# Reading an antibody interface on CyaY, change by change

We begin with an aspartate that sits in a loop just past the end of a helix, with other acidic side chains on either side. It belongs to our target, the iron-sulfur cluster assembly protein CyaY from Cupriavidus necator, and facing it is an antibody Fv. All the structures and outcomes we discuss come from computation, not measurement.

The target: MPPLSESEFLALATQELDRIEATVEAAADAADADIEISRTGNVMELEFENGTKIIINSQAPMQELWVAARAGGFHFRRDGERWIDTRNGGELYAALSGYVSEQAGAALTLG

The starting Fv: VH: QVQLQESGPGLVKPSQTLSLTCSFSGFEHDLSKRAFGWIRQPSGKGLEWLAYIDKDDDANYNPSLKSRLTISKDTSKNQVSLKITSVTAADTAVYFCARLRRGSFHYWGQGTLVTVSS VL: DIQMTQSTSSLSASVGDRVTITCRASQRIDRHLAWYQQKPGKAVKLLIYYANYQRSGVPSRFSGSGSGTDYTLTISSLQQEDFATYFCQQGYSDPLTFGQGTKLEIK

This is the structural model for those sequences.
């Protein structure tokens, strides 16, 4: 398949950031976990009760979503309707479940 | 199951101090990093925010009542308390405690009626 | 202080109706808007927060929308148990403030 245009990628990335926000919030609400979600442009910040953060942003030149968590820096690329870690092949929401649960100090299942 | 329960005097005379306590249960985690607040509702009227104590134990008050309010948290007892000094008939209301998260009150107690009357 | 205005104090509707309740903030509140349901003798219940996040356990017929200063609660198909008073509340800045309420009554 040809690569997406920048505008096509940004639309898909914005849609995915919206889904991440809704999914994290639903999980946090169910667990009564204090996760503060904020967004500025293409950057999303999750701030946890312990003061740590996860930063999620889109990178249009790479056509990737980038995640900076306590566990490390991770890059996800679209594969069909899913986003897949470019190094280990893990699926975005399974990976986010792990990162978020560690920093929240509670088990949260995303996606 | 998360539950909040208010406890109060029912009847208070004018000029006295109103003391309220909220007891929490059903939270799986340590409450020391949770925010809680108090809201009141006079009979047949709207909701008025009074105070919250945030995740860092900083107290925050409605400016219109700030000089009369004190909120505190006792995590060893799973309780949050509110005092209102120098009460008048205008302080007659149902008082609710609630769990504050993301600027919204996610869990509410059933409320306790406090009447200020001579 | 941010004033929250619910322009309608009372609404009459029938079971099955689509109902909308509006709330306006006196300044932008960046989606820090919650909707509550209150029935006599029952605890106040959070329905929607952050403008459109549905609280866990709330029926899917309840939805929220809006941005800036204008926000809406929608009940897509009204049920008998939905007759109550609905309040909006802003969580953007202290003092936290509520709308005056909209009472939803059986027609």
């Amino acid at each position: 398949m040809p690569p997406l245009s920048e505008s096509e990628f940004l639309a898909l990335a914005t849609q995915e950031l919206d889904r991440i926000e809704a999914t994290v919030e639903a999980a946090a609400d169910a667990a009564d976990a204090d996760i503060e979600i904020s967004r500025t442009g293409n950057v999303m910040e999750l701030e946890f009760e312990n003061g740590t953060k996860i930063i999620i942003n889109s990178q249009a030149p790479m056509q990737e979503l980038w995640v900076a968590a306590r566990a490390g820096g991770f890059h996800f690329r679209r594969d069909g309707e899913r986003w897949i870690d470019t190094r280990n092949g893990g699926e975005l929401y399974a990976a986010l479940s792990g990162y978020v649960s560690e920093q929240a100090g509670a088990a949260l299942t995303l996606g | 199951q998360v539950q909040l329960q208010e406890s109060g005097p029912g009847l208070v005379k004018p000029s006295q101090t109103l003391s309220l306590t909220c007891s929490f249960s059903g939270f799986e985690h340590d409450l020391s990093k949770r925010a809680f607040g108090w809201i009141r509702q006079p009979s047949g009227k709207g909701l008025e925010w009074l105070a919250y104590i945030d995740k860092d134990d900083d107290a925050n008050y409605n400016p219109s009542l700030k000089s009369r309010l004190t909120i505190s948290k006792d995590t060893s007892k799973n309780q949050v308390s509110l005092k209102i000094t120098s009460v008048t008939a205008a302080d007659t209301a149902v008082y609710f405690c609630a769990r504050l998260r993301r600027g919204s009150f996610h869990y509410w107690g059933q409320g306790t009626l406090v009447t200020v009357s001579s | 202080d941010i004033q929250m205005t619910q322009s309608t104090s009372s609404l009459s509707a029938s079971v099955g109706d689509r109902v909308t309740i509006t709330c306006r903030a006196s300044q932008r509140i960046d989606r820090h808007l919650a909707w509550y349901q209150q029935k006599p003798g029952k605890a106040v219940k959070l329905l929607i927060y952050y403008a459109n996040y549905q609280r866990s356990g709330v029926p899917s017929r309840f939805s929220g929308s809006g941005s800036g200063t204008d926000y809406t609660l929608t009940i897509s198909s009204l049920q008998q148990e939905d007759f109550a008073t609905y309040f909006c509340q802003q969580g953007y800045s202290d003092p936290l403030t509520f709308g005056q309420g909209t009472k939803l009554e059986i027609k």

Our aspartate is D32. Antibody residues carry HC or LC, for heavy or light chain, and unprefixed residues are the target's. Numbering runs sequentially along each chain. Each variant is compared with the parent, the best design up to that point.

## HC H29L and HC R102K

Together, HC H29L in CDR-H1 and HC R102K in CDR-H3 give a better predicted binder. The lysine keeps the arginine's salt bridge to E25 and adds a hydrogen bond to the I35 backbone. The histidine grazes G105 and A106, whereas the leucine grazes D32. We cannot divide the credit from this pair alone, and both changes enter the parent.

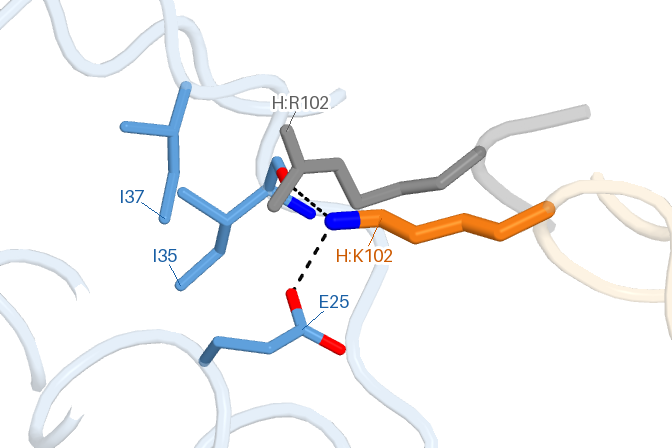
HC R102K is shown with the old side chain gray, the new one orange, and target E25, I35 and I37 blue. Each close-up shows one of several predicted models, with close polar atoms joined by dashes; the description keeps to bonds found in a majority of the models.

## HC R101E and HC K102F

Combining HC R101E with HC K102F is predicted to be strongly deleterious. In the parent, both CDR-H3 residues pair with E25 and hydrogen-bond to the target backbone, and HC R101 also reaches D29. The variant cannot be placed reliably, but removing positive charges and adding a negative one plausibly suits this acidic surface badly. The parent stays.

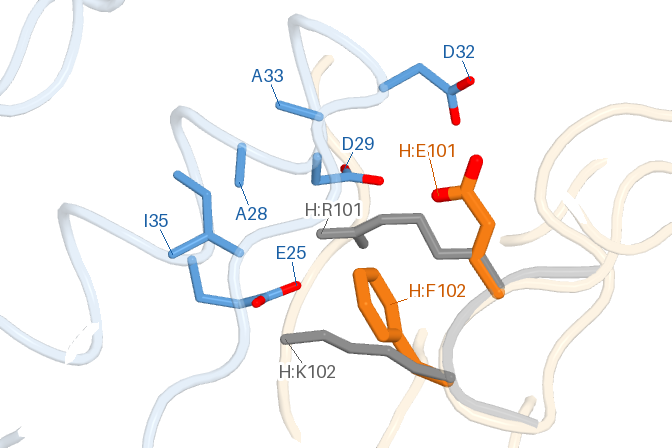
HC R101E and HC K102F are overlaid on the parent's pose, near target E25, D29, A33 and I35.

## HC R34K and LC S56Y

With HC R34K and LC S56Y, we have a better predicted binder. In CDR-H1, lysine holds both the side chain and backbone of D32, as arginine does. In CDR-L2, tyrosine keeps serine's backbone hydrogen bond to D29 and contact with A30, and also lies against D29. That extra packing may help, though neither change is tested alone. Both go forward.

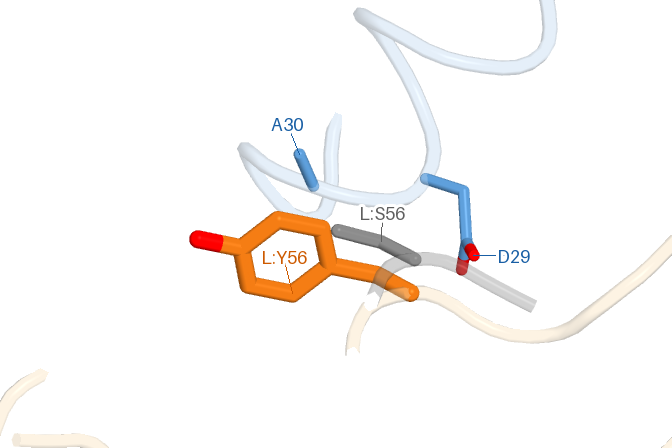
LC S56Y appears beside target D29 and A30.

## HC L29H

Restoring the histidine through HC L29H is predicted to be neutral. In the current parent, leucine rests on A33, G105 and A106. Histidine gives up G105 but hydrogen-bonds to the A31 backbone, perhaps an even trade. This hints that HC R102K matters more in the earlier pair, although the background now differs. We keep leucine.

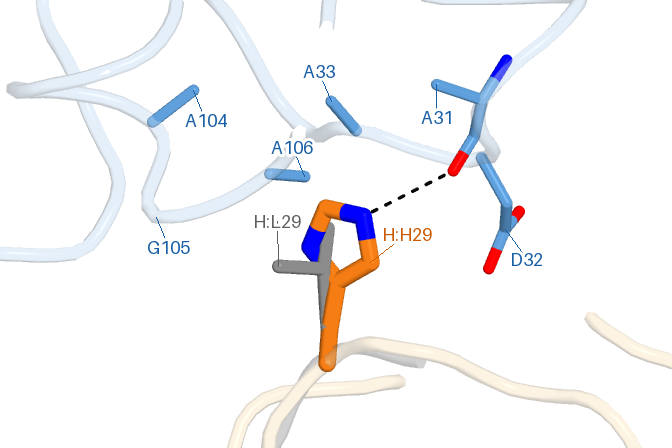
HC L29H is drawn with target A31 to A33 and A104 to A106.

## HC L31P

HC L31P is predicted to be beneficial. Neither leucine nor proline makes lasting contact with the target, so contacts do not explain the gain. Proline restricts the backbone and might steady CDR-H1 in a useful shape. This variant becomes the parent.

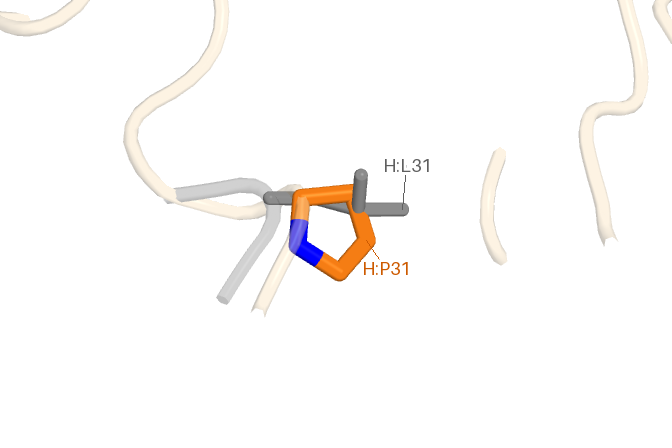
HC L31P is shown with no target residue near enough to draw.

## LC Y56W

LC Y56W yields a comparable predicted binder. Tryptophan retains the contact with A30 and the backbone hydrogen bond to D29, which needs no particular side chain. Its packing against D29 goes, as does the HC R101 salt bridge to that residue. The larger ring offers no apparent advantage, and tyrosine stays.

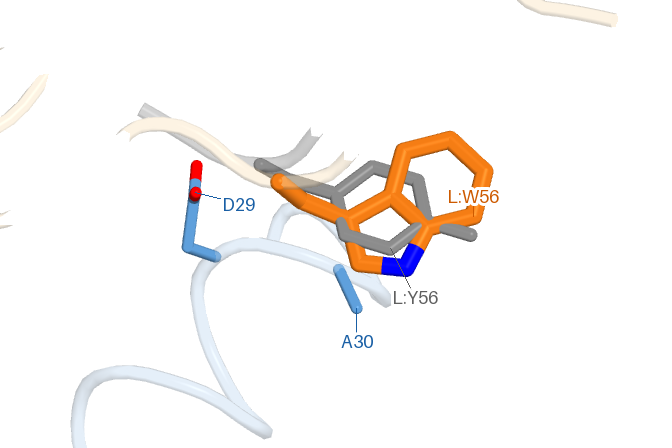
LC Y56W is seen next to target D29 and A30.

## HC Y107D

The HC Y107D variant is a much poorer predicted binder. The CDR-H3 tyrosine lies against D32, while aspartate finds no stable partner, and HC R99 loses its salt bridge to D34. Lost packing and repulsion between carboxylates probably both contribute, and the change is dropped.

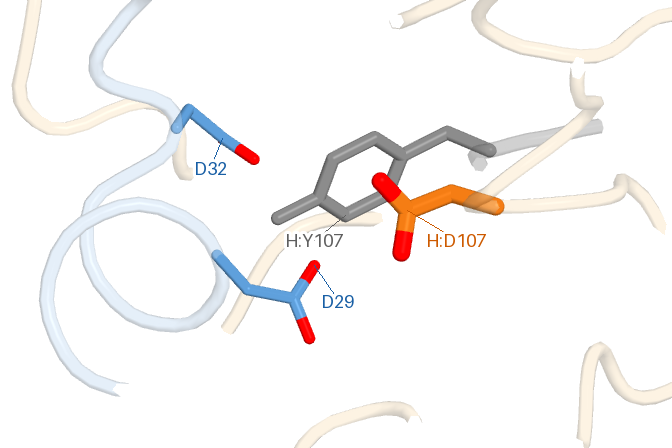
HC Y107D is shown with target D29 and D32.

## HC F27R

HC F27R, in CDR-H1, is predicted to be deleterious. Phenylalanine rests against D32, but arginine settles on nothing. HC L29 also loses its hold on A33, G105 and A106, although HC K34 gains a salt bridge to E49. Evidently, extra positive charge need not help on an acidic target. We retain the parent.

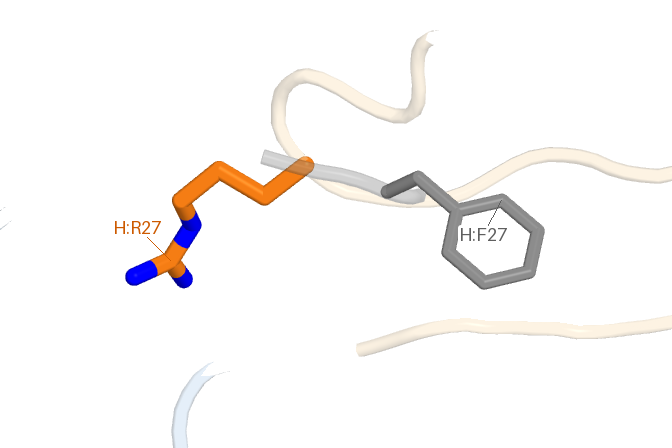
HC F27R is shown with the parent overlaid on the new pose and no target residue in drawing range.

## HC F27W

At the same position, HC F27W is predicted to be neutral. Tryptophan preserves the packing against D32 and adds a hydrogen bond to it, while HC E28 comes against A106. The indole seems an adequate substitute, but the added contacts bring no clear gain, so phenylalanine remains.

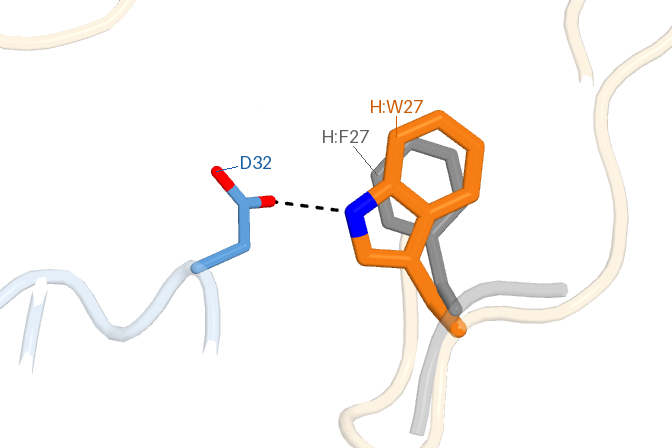
HC F27W appears with target D32.

## HC L29T and LC R55Y

Pairing HC L29T with LC R55Y makes a far poorer predicted binder. Threonine exchanges leucine's nonpolar contacts for a hydrogen bond to the D32 backbone. In CDR-L2, tyrosine still touches D29 but cannot replace arginine's salt bridge, and HC R101 and HC H106 lose their bonds to D29 too. Either change could be responsible, and neither is kept.

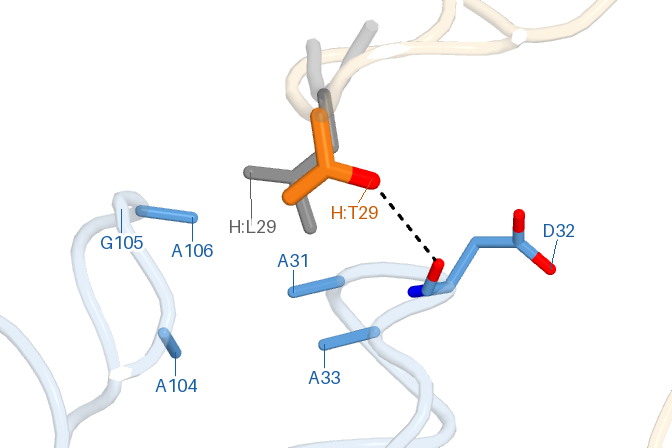
HC L29T is drawn among target A31 to A33 and A104 to A106.

## LC Y49F and LC R55Y

LC Y49F together with LC R55Y is predicted to be highly deleterious. The parent's framework residue LC Y49 lies across E25 and D29 and hydrogen-bonds to E25. There is no trustworthy pose for the variant, but chemically it lacks both that tyrosine's hydroxyl and the charge of LC R55. Suspicion falls on LC R55Y, shared with the previous variant, yet it is not isolated. The parent stands.

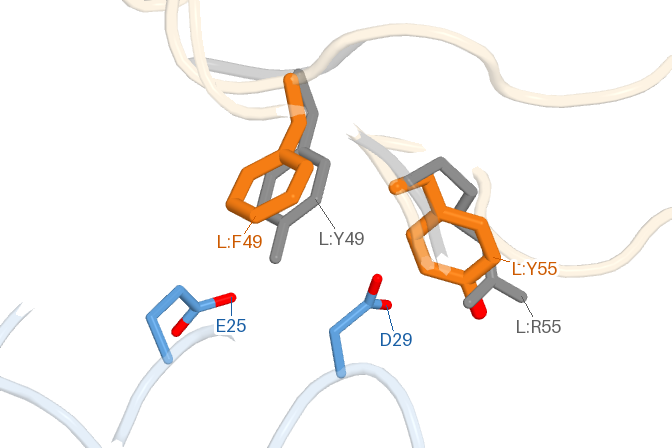
LC Y49F and LC R55Y are superimposed on the parent's pose beside target E25 and D29.

## HC K34G and HC R99K

A much poorer predicted binder results from HC K34G with HC R99K. Glycine abandons the bonds that HC K34 makes to D32. In CDR-H3, the new lysine pairs with D32 but misses D34, whereas arginine spans both. HC F27 and HC L29 lose packing as well. The grip around D32 appears to loosen, and we keep neither change.

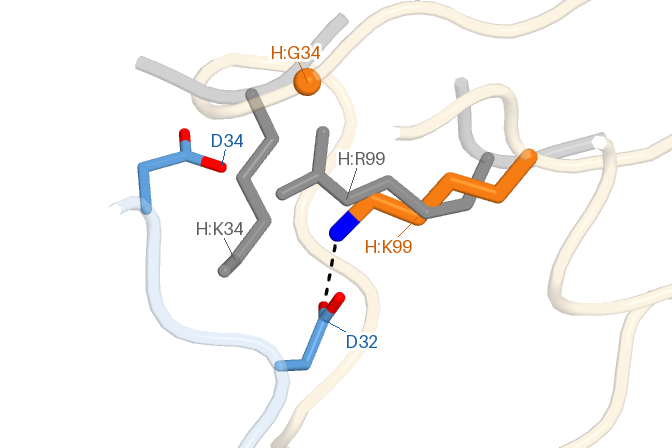
HC K34G and HC R99K are shown with target D32 and D34.

## HC K33P

HC K33P is a poorer predicted binder. Lysine leans on E49, while proline only brushes E49 and D34. The cost may come from that lost packing, or from constraining the CDR-H1 backbone at this spot. Lysine stays.

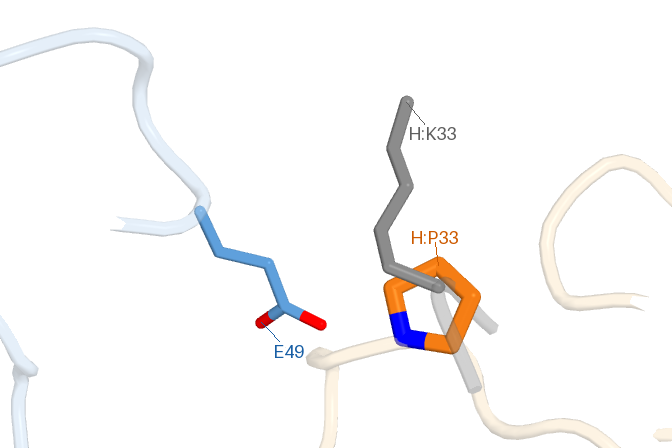
HC K33P is seen near target E49.

## HC R99S

On its own, HC R99S is predicted to be severely deleterious. Arginine's salt bridges to D32 and D34 vanish, and the short, uncharged serine makes no persistent contact. HC L29 also slips off G105 and A106. This single change ties a large effect to HC R99, which we retain.

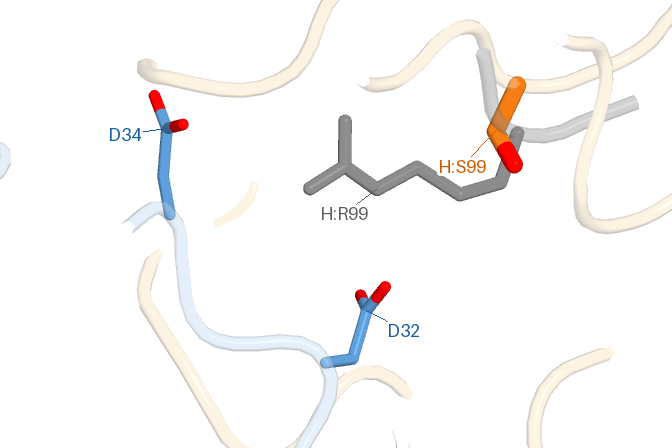
HC R99S appears with target D32 and D34.

## HC R99H and HC K102R

HC R99H plus HC K102R gives a far poorer predicted binder. Histidine touches and hydrogen-bonds to D32, but the salt bridges to D32 and D34 are gone. HC R102 pairs with E25 yet lacks lysine's packing there and its bond to the I35 backbone. Both changes may cost something, and neither goes forward.

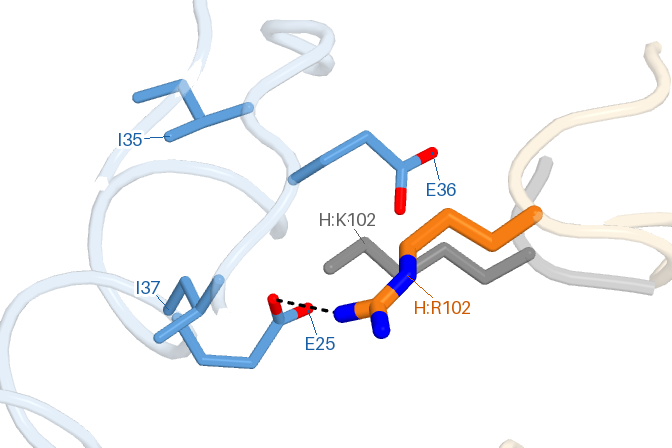
HC K102R is drawn with target E25, I35, E36 and I37.

## LC P95T

In CDR-L3, LC P95T is predicted to be neutral. Neither residue engages the target consistently, which may explain the tolerance. A new contact between HC E28 and A106 makes no evident difference, and the parent is unchanged.

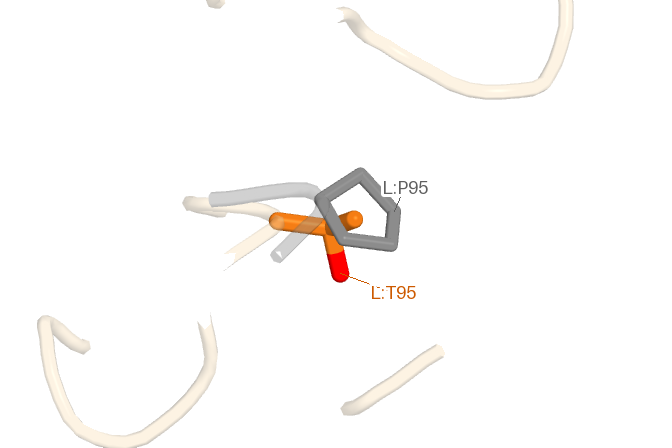
LC P95T is shown without target residues, as none lies close enough.

## HC F27Y

HC F27Y is predicted to be deleterious. Both rings rest against D32, so the contacts leave this unexplained. Size alone is an unlikely cause, since tryptophan is tolerated, but the hydroxyl may be awkwardly placed. We keep phenylalanine.

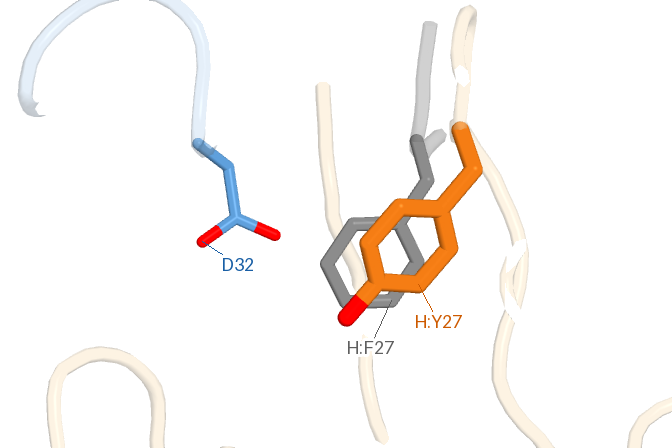
HC F27Y appears beside target D32.

## HC H29L, L31P, R34K and R102K with LC S56Y

The overall best design carries these changes and is a far better predicted binder than the starting Fv, with a confidently modelled interface.

Its sequence: VH: QVQLQESGPGLVKPSQTLSLTCSFSGFELDPSKKAFGWIRQPSGKGLEWLAYIDKDDDANYNPSLKSRLTISKDTSKNQVSLKITSVTAADTAVYFCARLRKGSFHYWGQGTLVTVSS VL: DIQMTQSTSSLSASVGDRVTITCRASQRIDRHLAWYQQKPGKAVKLLIYYANYQRYGVPSRFSGSGSGTDYTLTISSLQQEDFATYFCQQGYSDPLTFGQGTKLEIK

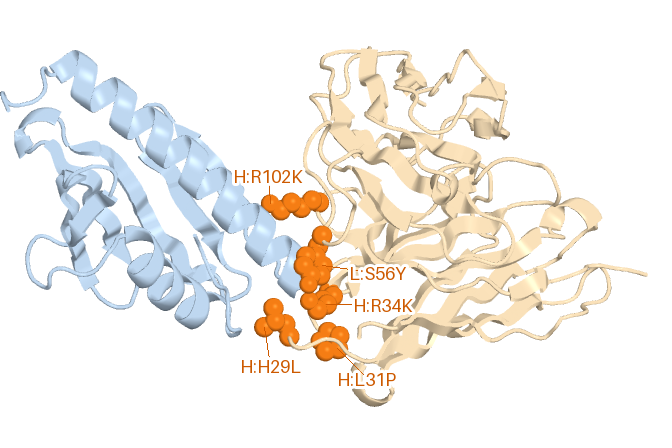
The whole complex shows the target in pale blue, the binder in pale orange, and side chains that differ from the start as orange spheres.

So what does this target want? The predictions favor positive charges placed precisely against E25, D29, D32 and D34. The clearest case is HC R99, whose broad guanidinium group spans D32 and D34. With evidence from paired changes only, they also favor HC K34 at D32, HC K102 at E25, LC R55 at D29, and HC R101 and LC Y49 across E25 and D29.

Around those charges, the predictions favor aromatic packing: HC Y107, phenylalanine or tryptophan at HC 27, and tyrosine or tryptophan at LC 56. Leucine or histidine serves at HC 29, and proline suits HC 31 but not HC 33. They disfavor acidic replacements in CDR-H3, arginine or tyrosine at HC 27, and giving up the basic side chains that meet the target's carboxylates.